Student: How does a binder cover a helical surface where greasy side chains lie among charged and polar ones? The target is a DUF86 domain-containing protein from Bacillota, and the binder is a nanobody, numbered sequentially rather than by an antibody scheme.

Target: MVDKDILQRKLTFIDLKLRNLETLRLMERQEFLANFQFVDAAKYNLQVCIEALIDISNHVVARERWGIPGTSVDVVKLLVKHGVLNKDKELSLVQMVKFRNRIVHLYQEVDDNEIYRILQENLDDIRGFIQGVMATFIE

Starting nanobody: EVQLVESGGGLVQPGRSLTLSCAASGFTISNHIMGWYRQAPGKQRELVAAILATITLYADSVKGRFTISRDNAKNSIYLQMNSLRPEDTALYYCAARGPGPDGSNYWGQGTQVTVSS

Here is the predicted structure of the unmutated complex.
């Protein structure tokens, strides 16, 4: 059985980091790109959001005994397979996991324009993840 | 002593609006998942809306009509209910899920909402 206290703490963490990202989303593009402090804050908040998302996913898969995922991408796909996450969000969430891998391993290949695009286009995918887990496990 | 006290229920005509309030005492709601549930006679209690720190979740039957909000400074949550329908008739409960090993649930005693001509 999933540990609801662990889920609640990690979901709350993601929600608060998402709030920071929502604030950064409001910035005009040129102002955002011209200020390393905003770009770095966005990178950090996205990274830790996605790390917590992966941690929740691994916890759920392990406690529900839905298999042994080989990668963090696999664990997201298992949540879709078992109805925790909406199928139409699968591609974008997989891409977010891959994006986090690039931040961690390939710093020079992370384009600030990509960060700005993610702020404008993909925060709803993270919100949907939170909602899916809440609806399935928190009550 | 932990208490959740709902208020704002009543009898209203279909299509009208009503705002429910839930005041918490004995604990601070800022770290809790807060929610509104309802139970109609002869039916199981169902989730109406939940709110984490900022993110909300709604039952399909109320999406677009109901809005949950929290005011941590007033230690309260609210449910704005618009375009009420007879099927919204139920006893409405406030609930809090706190941090802890087993996720303690706190429940109010409920406030009745009746939607009738």
């Amino acid at each position: 059985m999933v540990d609801k206290d662990i889920l609640q703490r990690k979901l709350t963490f993601i929600d608060l980091k998402l709030r920071n990202l929502e604030t950064l989303r409001l910035m005009e593009r040129q102002e955002f790109l011209a200020n390393f402090q905003f770009v770095d804050a966005a990178k950090y908040n996205l990274q830790v959001c996605i790390e917590a998302l992966i941690d929740i996913s691994n916890h759920v898969v392990a406690r529900e005994r839905w298999g042994i995922p080989g990668t963090s991408v696999d664990v997201v796909k298992l949540l879709v397979k078992h109805g925790v996450l909406n199928k139409d969000k699968e591609l974008s969430l997989v891409q977010m996991v891959k994006f986090r891998n690039r931040i961690v391993h390939l710093y020079q290949e992370v384009d600030d324009n990509e960060i700005y695009r993610i702020l404008q286009e993909n925060l709803d995918d993270i919100r949907g993840f939170i909602q899916g887990v809440m609806a399935t496990f928190i009550e | 002593e932990v208490q959740l006290v709902e208020s704002g229920g009543g009898l209203v005509q279909p299509g009208r609006s009503l705002t429910l309030s839930c005041a918490a005492s004995g604990f601070t709601i800022s770290n809790h998942i807060m929610g509104w549930y309802r139970q109609a006679p002869g039916k199981q209690r169902e989730l109406v809306a939940a709110i984490l720190a900022t993110i909300t979740l709604y039952a399909d039957s109320v999406k677009g009509r109901f809005t949950i909000s929290r005011d941590n400074a007033k230690n309260s949550i609210y449910l704005q209910m618009n375009s009420l329908r007879p099927e919204d008739t139920a006893l409405y409960y406030c609930a809090a899920r706190g941090p802890g090993p087993d996720g303690s649930n706190y429940w109010g005693q409920g406030t009745q909402v009746t939607v009738s001509s």

Tutor: It has to bury nonpolar surface while finding partners for the polar groups it shields from water. At the start, the binder's CDR2 loop lies against target Leu11, Ile130 and Met134 and hydrogen-bonds to target Asp15 and Gln131. CDR1 meets target Gln8, and CDR3 reaches target Lys4, Asp5 and Ile138. However plausible they seem, all structures and outcomes here are computed, not measured.

Student: Call the best design so far the parent. Tell me whether the CDR3 swap Gly100Asn affects binding.

Tutor: It doesn't appear to: predicted binding is about the same, so the parent stays. Binder Gly100 makes a backbone hydrogen bond to target Asp5, whereas asparagine finds no lasting partner. That bond probably contributes little.

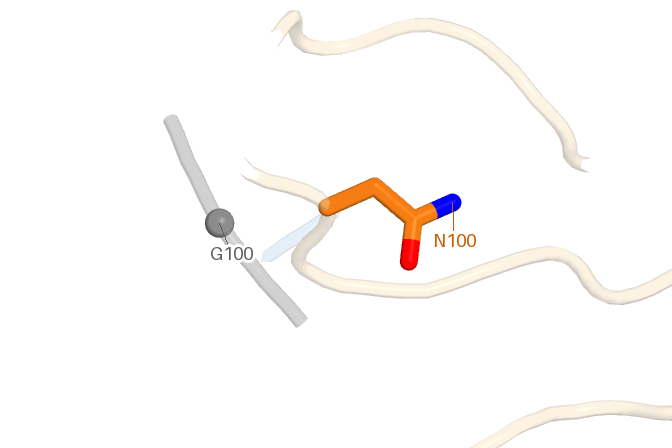
Gly100Asn, with the old binder laid onto the new pose, the old residue gray and the new orange; target residues, blue in close-ups, are too distant to draw. In every panel, a dashed line is a polar contact in that particular model; a bond that most other predictions lack is treated as absent in the text.

Student: Predict the outcome of Thr54Lys, in CDR2, on complex formation.

Tutor: It is predicted to be disfavoured. Binder Thr54 hydrogen-bonds to target Asp15 through both backbone and side chain. Lysine might seem a natural partner for an acid, but the variant has no reliable pose, so nothing supports a salt bridge.

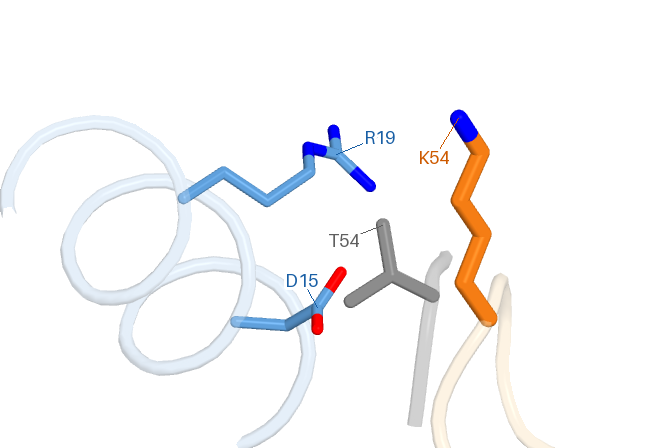
Thr54Lys beside target Asp15 and Arg19.

Student: Is Thr54Arg with Thr56Gln predicted to improve on the parent?

Tutor: No, it is a predicted step backward. These threonines link CDR2 to target Asp15 and Gln131. With both replaced by longer side chains, the binder cannot be placed with confidence, and neither swap can be blamed alone.

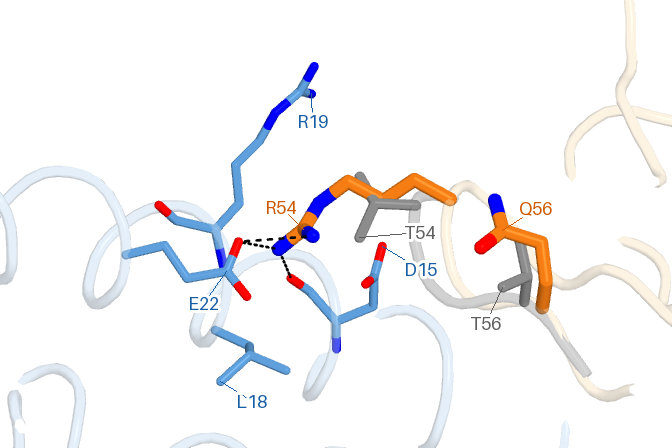
Thr54Arg and Thr56Gln with target Asp15, Leu18, Arg19 and Glu22.

Student: Is this binder improved by Leu57Ser?

Tutor: It appears not; predicted binding worsens. Leu57 in CDR2 rests against target Met134 and Ala135. The variant's pose is uncertain, but a small polar serine would plausibly cover that nonpolar patch less well.

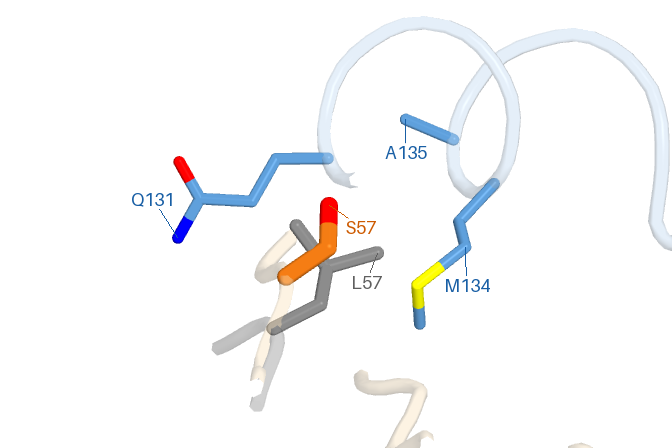
Leu57Ser near target Gln131, Met134 and Ala135.

Student: Does the variant with Thr54Asp and Pro101Arg hold the target more tightly?

Tutor: Seemingly not; its predicted grip loosens. Binder Thr54 bonds to target Asp15, while Pro101 in CDR3 has no steady partner. No dependable pose emerges, so the contacts cannot say which swap matters.

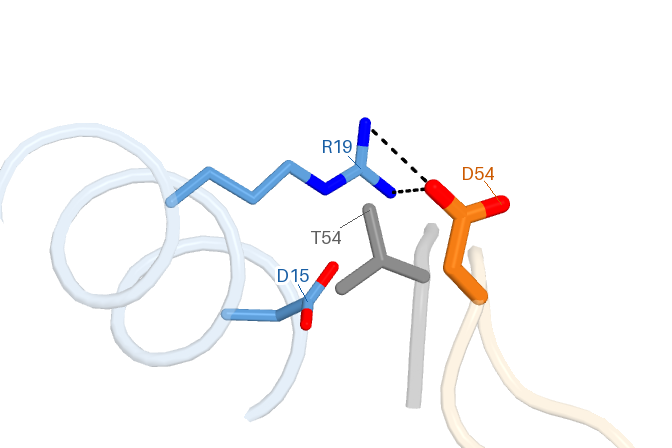
Thr54Asp with target Asp15 and Arg19.

Student: Tell me whether Leu52Tyr with Thr54Ala affects binding.

Tutor: It seems to: predicted binding weakens. Leu52 in CDR2 nestles among target Leu11, Asp15 and Met134. Tyrosine adds bulk there, and alanine removes the hydroxyl that bonds to target Asp15. Either could hurt, but the new arrangement is unresolved.

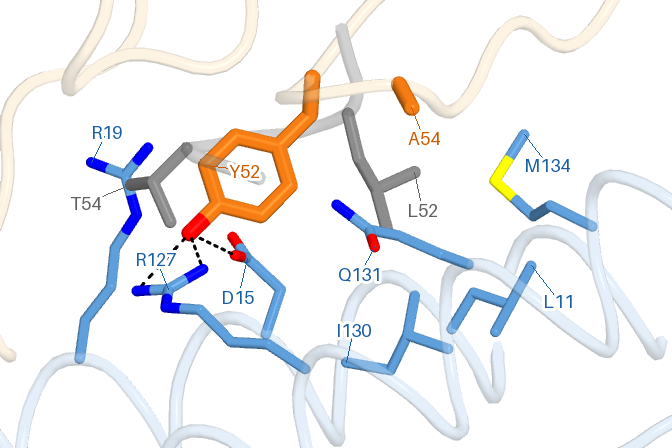
Leu52Tyr and Thr54Ala among target residues including Leu11, Asp15, Ile130 and Met134.

Student: Predict how His32Arg with Ile33Val, both in CDR1, affects complex formation.

Tutor: It is predicted to be strongly favoured, and this becomes the parent. Binder Arg32, like the histidine, only grazes target Gln8. Binder Val33 keeps isoleucine's contacts with target Gln8 and Ile138 and adds a backbone hydrogen bond to that glutamine, while binder Asn31 and Arg97 lose theirs. New packing also appears, including framework Leu47 against target Glu139. The smaller valine may let the loop settle differently, but the gain belongs to the pair.

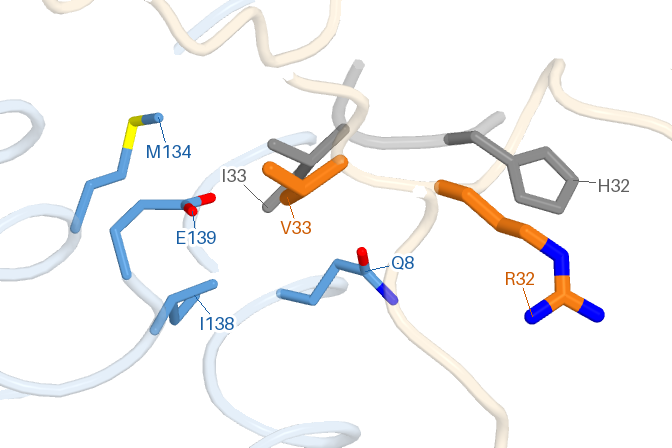
His32Arg and Ile33Val with target Gln8, Met134, Ile138 and Glu139.

Student: Is Thr54His with Gly100Ala predicted to improve on this new parent?

Tutor: No, it is a large predicted step backward. Binder His54 keeps the backbone bond to target Asp15 and touches target Arg19, but threonine's side-chain bond is gone. Binder Ala100 loses glycine's faint contact with target Asp5. Binder Leu52 also parts from target Thr12 and Asp15, suggesting that CDR2 shifts.

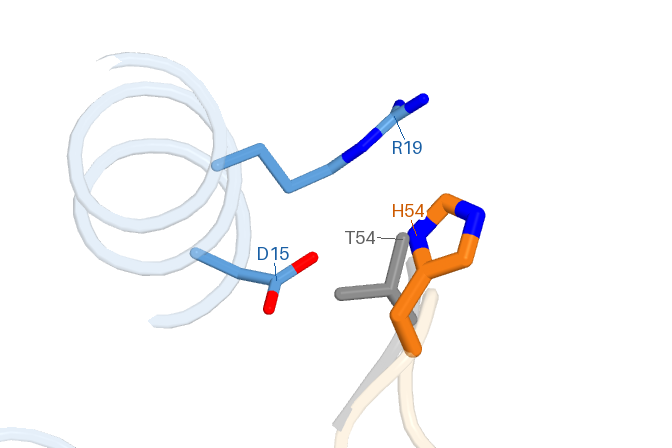
Thr54His beside target Asp15 and Arg19.

Student: Is the binder improved by Arg32Lys with Leu57Trp?

Tutor: It appears not; predicted binding worsens sharply. Binder Arg32 scarcely meets target Gln8, whereas binder Leu57 lies against target Gln131, Met134 and Ala135. Tryptophan may be too large there, though with paired swaps and no trustworthy pose, that is conjecture.

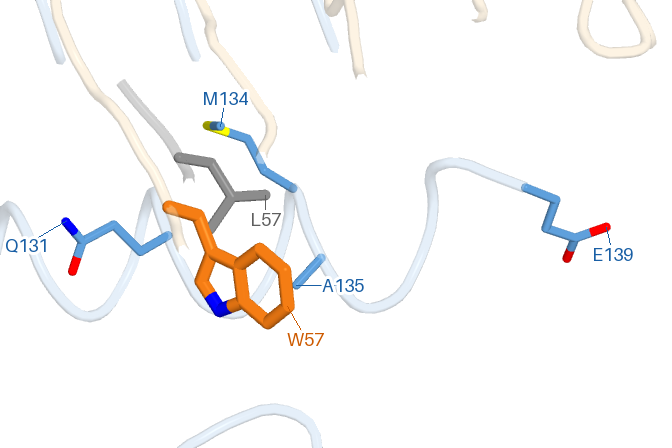
Leu57Trp with target Gln131, Met134, Ala135 and Glu139.

Student: Does the variant with Leu52Tyr and Gly100Lys hold on more tightly?

Tutor: Seemingly not; its modelled grip loosens greatly. Binder Leu52 is surrounded by target Leu11, Thr12, Asp15 and Met134, while binder Gly100 just brushes target Asp5. The variant finds no convincing placement. Crowding by the ring is plausible, but the lysine could contribute.

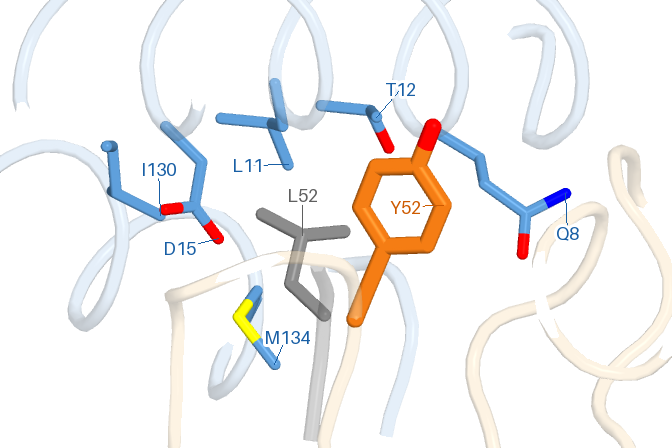
Leu52Tyr laid onto the earlier design's pose, with target residues including Leu11, Thr12, Asp15 and Met134.

Student: Tell me whether Leu52Phe alone affects binding.

Tutor: It seems to: predicted binding weakens greatly. Leucine's contacts give way to an uncertain pose, this time without a hydroxyl or a second swap to blame. Together with both tyrosine rounds, this suggests that the spot suits a branched aliphatic side chain better than an aromatic ring.

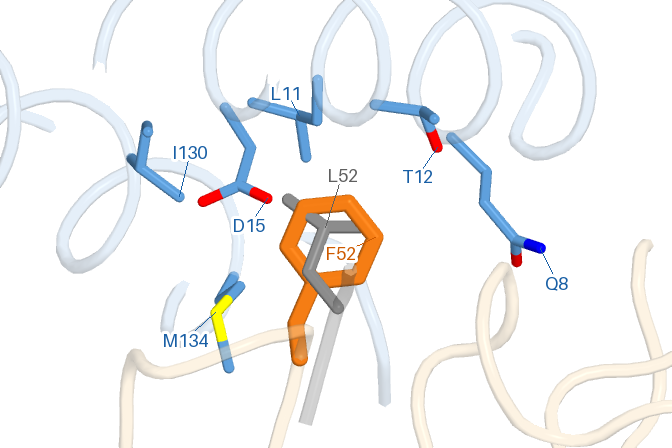
Leu52Phe among target Gln8, Leu11, Thr12, Asp15, Ile130 and Met134.

Student: Predict the outcome of Ala95Ile, at the base of CDR3.

Tutor: Complex formation is predicted to be strongly disfavoured. Neither residue steadily touches the target in this round, so the effect looks indirect. Binder Pro101 loses contact with target Asp3 and its backbone bond with target Lys4, and binder Leu47 leaves target Glu139. The added bulk may reposition the loop.

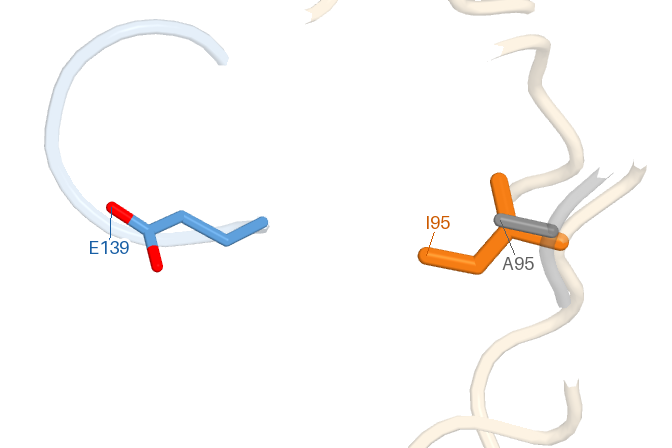
Ala95Ile with target Glu139.

Student: Is Ala53Tyr with Arg97Leu predicted to be an improvement?

Tutor: No, the prediction is far worse. Ala53 in CDR2 makes a backbone bond to target Asp15 and touches target Leu16. Arg97 in CDR3 contacts target Lys4, Gln8 and Ile138. The variant's pose is too uncertain to show what becomes of either site.

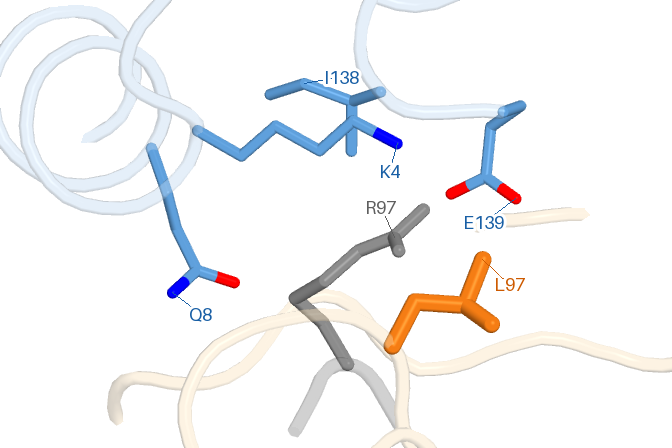
Arg97Leu laid onto the earlier design's pose, with target Lys4, Gln8, Ile138 and Glu139.

Student: Is the binder improved by Arg97Leu alone?

Tutor: It appears so; predicted binding improves, and this becomes the parent. Arginine hydrogen-bonds to the backbone of target Ile138, but puts a positive charge beside target Lys4. Leucine gives up that bond and fits against target Lys4, Gln8, Phe137 and Ile138, while framework Tyr37 gains contact with target Ile138 and Glu139. Relief of repulsion is a likely reason. The comparison also points to Ala53Tyr as the previous round's liability.

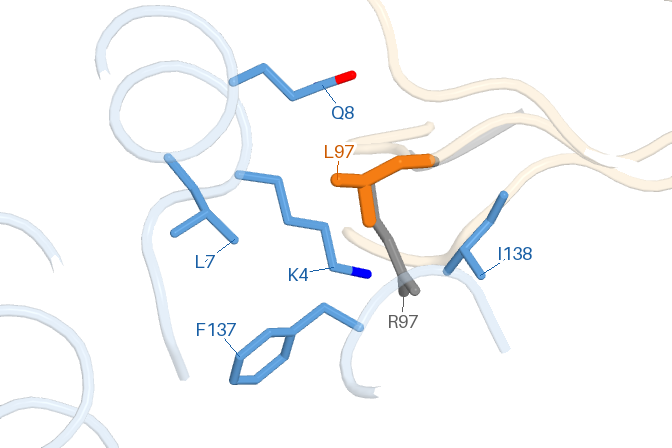
Arg97Leu, with the old binder laid onto the new pose, near target Lys4, Leu7, Gln8, Phe137 and Ile138.

Student: Does the variant with Ala53Asn and Thr54Asp hold on more tightly?

Tutor: Seemingly yes; its predicted grip tightens, and both swaps carry forward. Binder Asn53 hydrogen-bonds to target Asp15 through its side chain, where alanine uses its backbone. Binder Asp54 gives up threonine's bonds to that acid and its contact with target Arg19. Elsewhere, binder Asn31 gains backbone bonds to target Gln8 and Thr12. Thr54Asp also appears in an earlier losing pair, so context seems to matter: asparagine may take over the threonine's job, though neither swap is isolated.

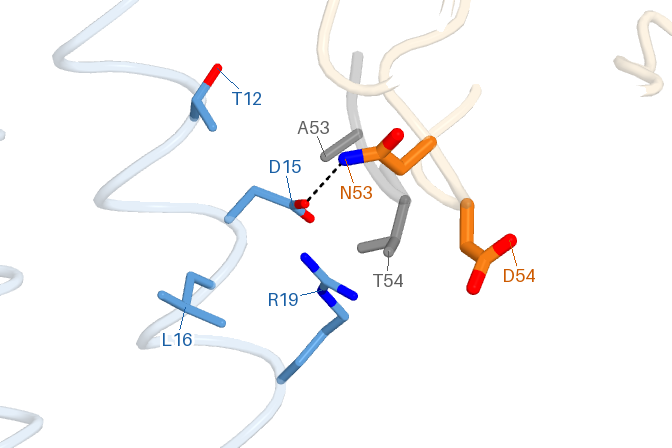
Ala53Asn and Thr54Asp with target Thr12, Asp15, Leu16 and Arg19.

Student: Tell me whether Gly103Ile with Ser104Trp, in CDR3, affects binding.

Tutor: It seems to: predicted binding weakens greatly. Binder Gly103 makes a backbone bond to target Lys4, which binder Ser104 only skims. Two bulky residues might distort this stretch, but there is no reliable pose to confirm it.

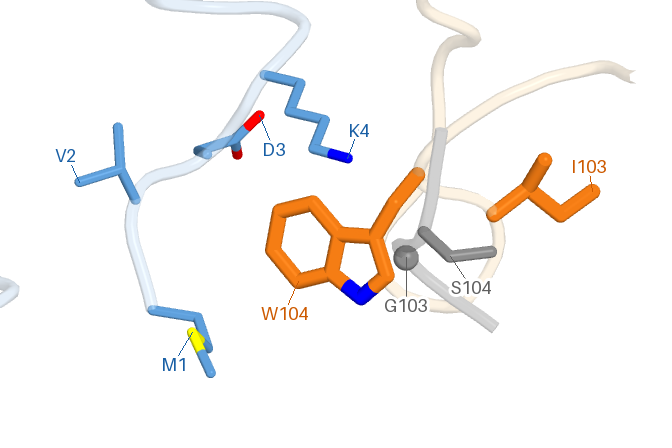
Gly103Ile and Ser104Trp near target Met1, Val2, Asp3 and Lys4.

Student: Predict the outcome of the reversal, Leu97Arg.

Tutor: Complex formation is predicted to be strongly disfavoured. Arginine keeps leucine's contacts with target Lys4 and Gln8, touches target Ile138 and bonds to the backbone of target Phe137. Yet like charges are neighbours again, and binder Pro99 loses target Lys4 and Asp5. The extra contacts apparently cannot offset those costs.

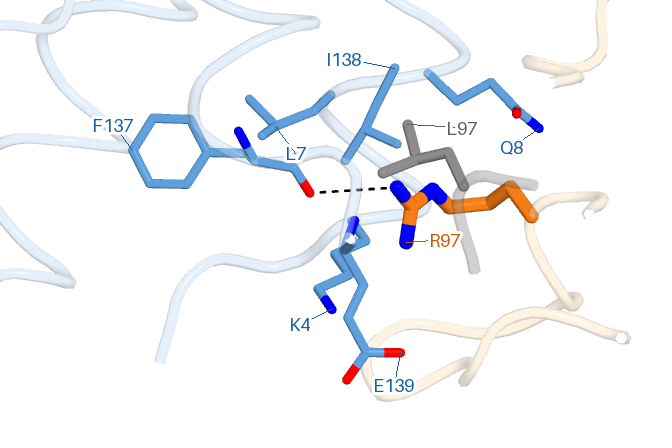
Leu97Arg with target residues including Lys4, Gln8, Phe137 and Ile138.

Student: Is Pro99Tyr predicted to improve on the parent?

Tutor: No, it is a large predicted step backward. Pro99 in CDR3 sits against target Lys4 and Asp5, while tyrosine makes no lasting contact. Binder Val33 also loses target Met134 and Ile138, although binder Asn31 and Tyr37 gain hydrogen bonds. Proline's rigidity may help hold the loop in place.

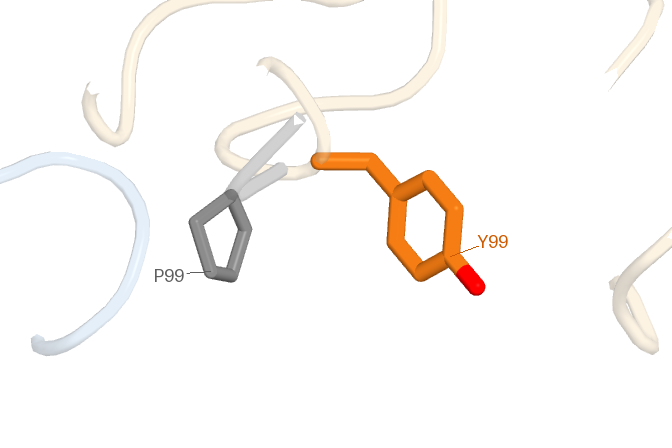
Pro99Tyr, with the old binder laid onto the new pose and no target residue close enough to draw.

Student: Which design is best overall?

Tutor: The one carrying His32Arg, Ile33Val, Ala53Asn, Thr54Asp and Arg97Leu. It is predicted to bind far better than the start, with a confidently modelled interface.

Final nanobody: EVQLVESGGGLVQPGRSLTLSCAASGFTISNRVMGWYRQAPGKQRELVAAILNDITLYADSVKGRFTISRDNAKNSIYLQMNSLRPEDTALYYCAALGPGPDGSNYWGQGTQVTVSS

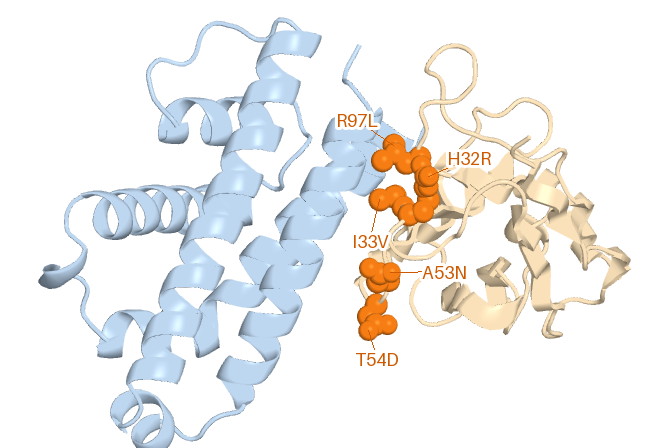
The whole final complex, with the target pale blue, the binder pale orange and side chains that differ from the start as orange spheres.

Student: So what does this target want from a binder?

Tutor: The predictions favour moderately sized aliphatic side chains over its nonpolar patch: binder Val33 against target Met134 and Ile138, binder Leu52 against target Leu11 and Met134, binder Ile55 against target Ile130, and binder Leu57 against target Met134 and Ala135. Framework Tyr37, Leu47 and Trp107 extend that cover toward the target's C-terminus.

Around it, they favour hydrogen bonds from the CDR1 backbone to target Gln8 and Thr12, and from the backbone of binder Thr56 to target Gln131. Target Asp15 seems best served by a small neutral donor, here binder Asn53 alongside Asp54. Near target Lys4, they favour uncharged Leu97 in a CDR3 that keeps Ala95, Pro99 and Gly103.

They disfavour arginine at binder position 97, aromatic rings at 52, serine at 57, isoleucine at 95 and tyrosine at 53 or 99. Lysine at 54 also fares poorly, and paired swaps suggest caution with bulk at 54, 57, 103 and 104.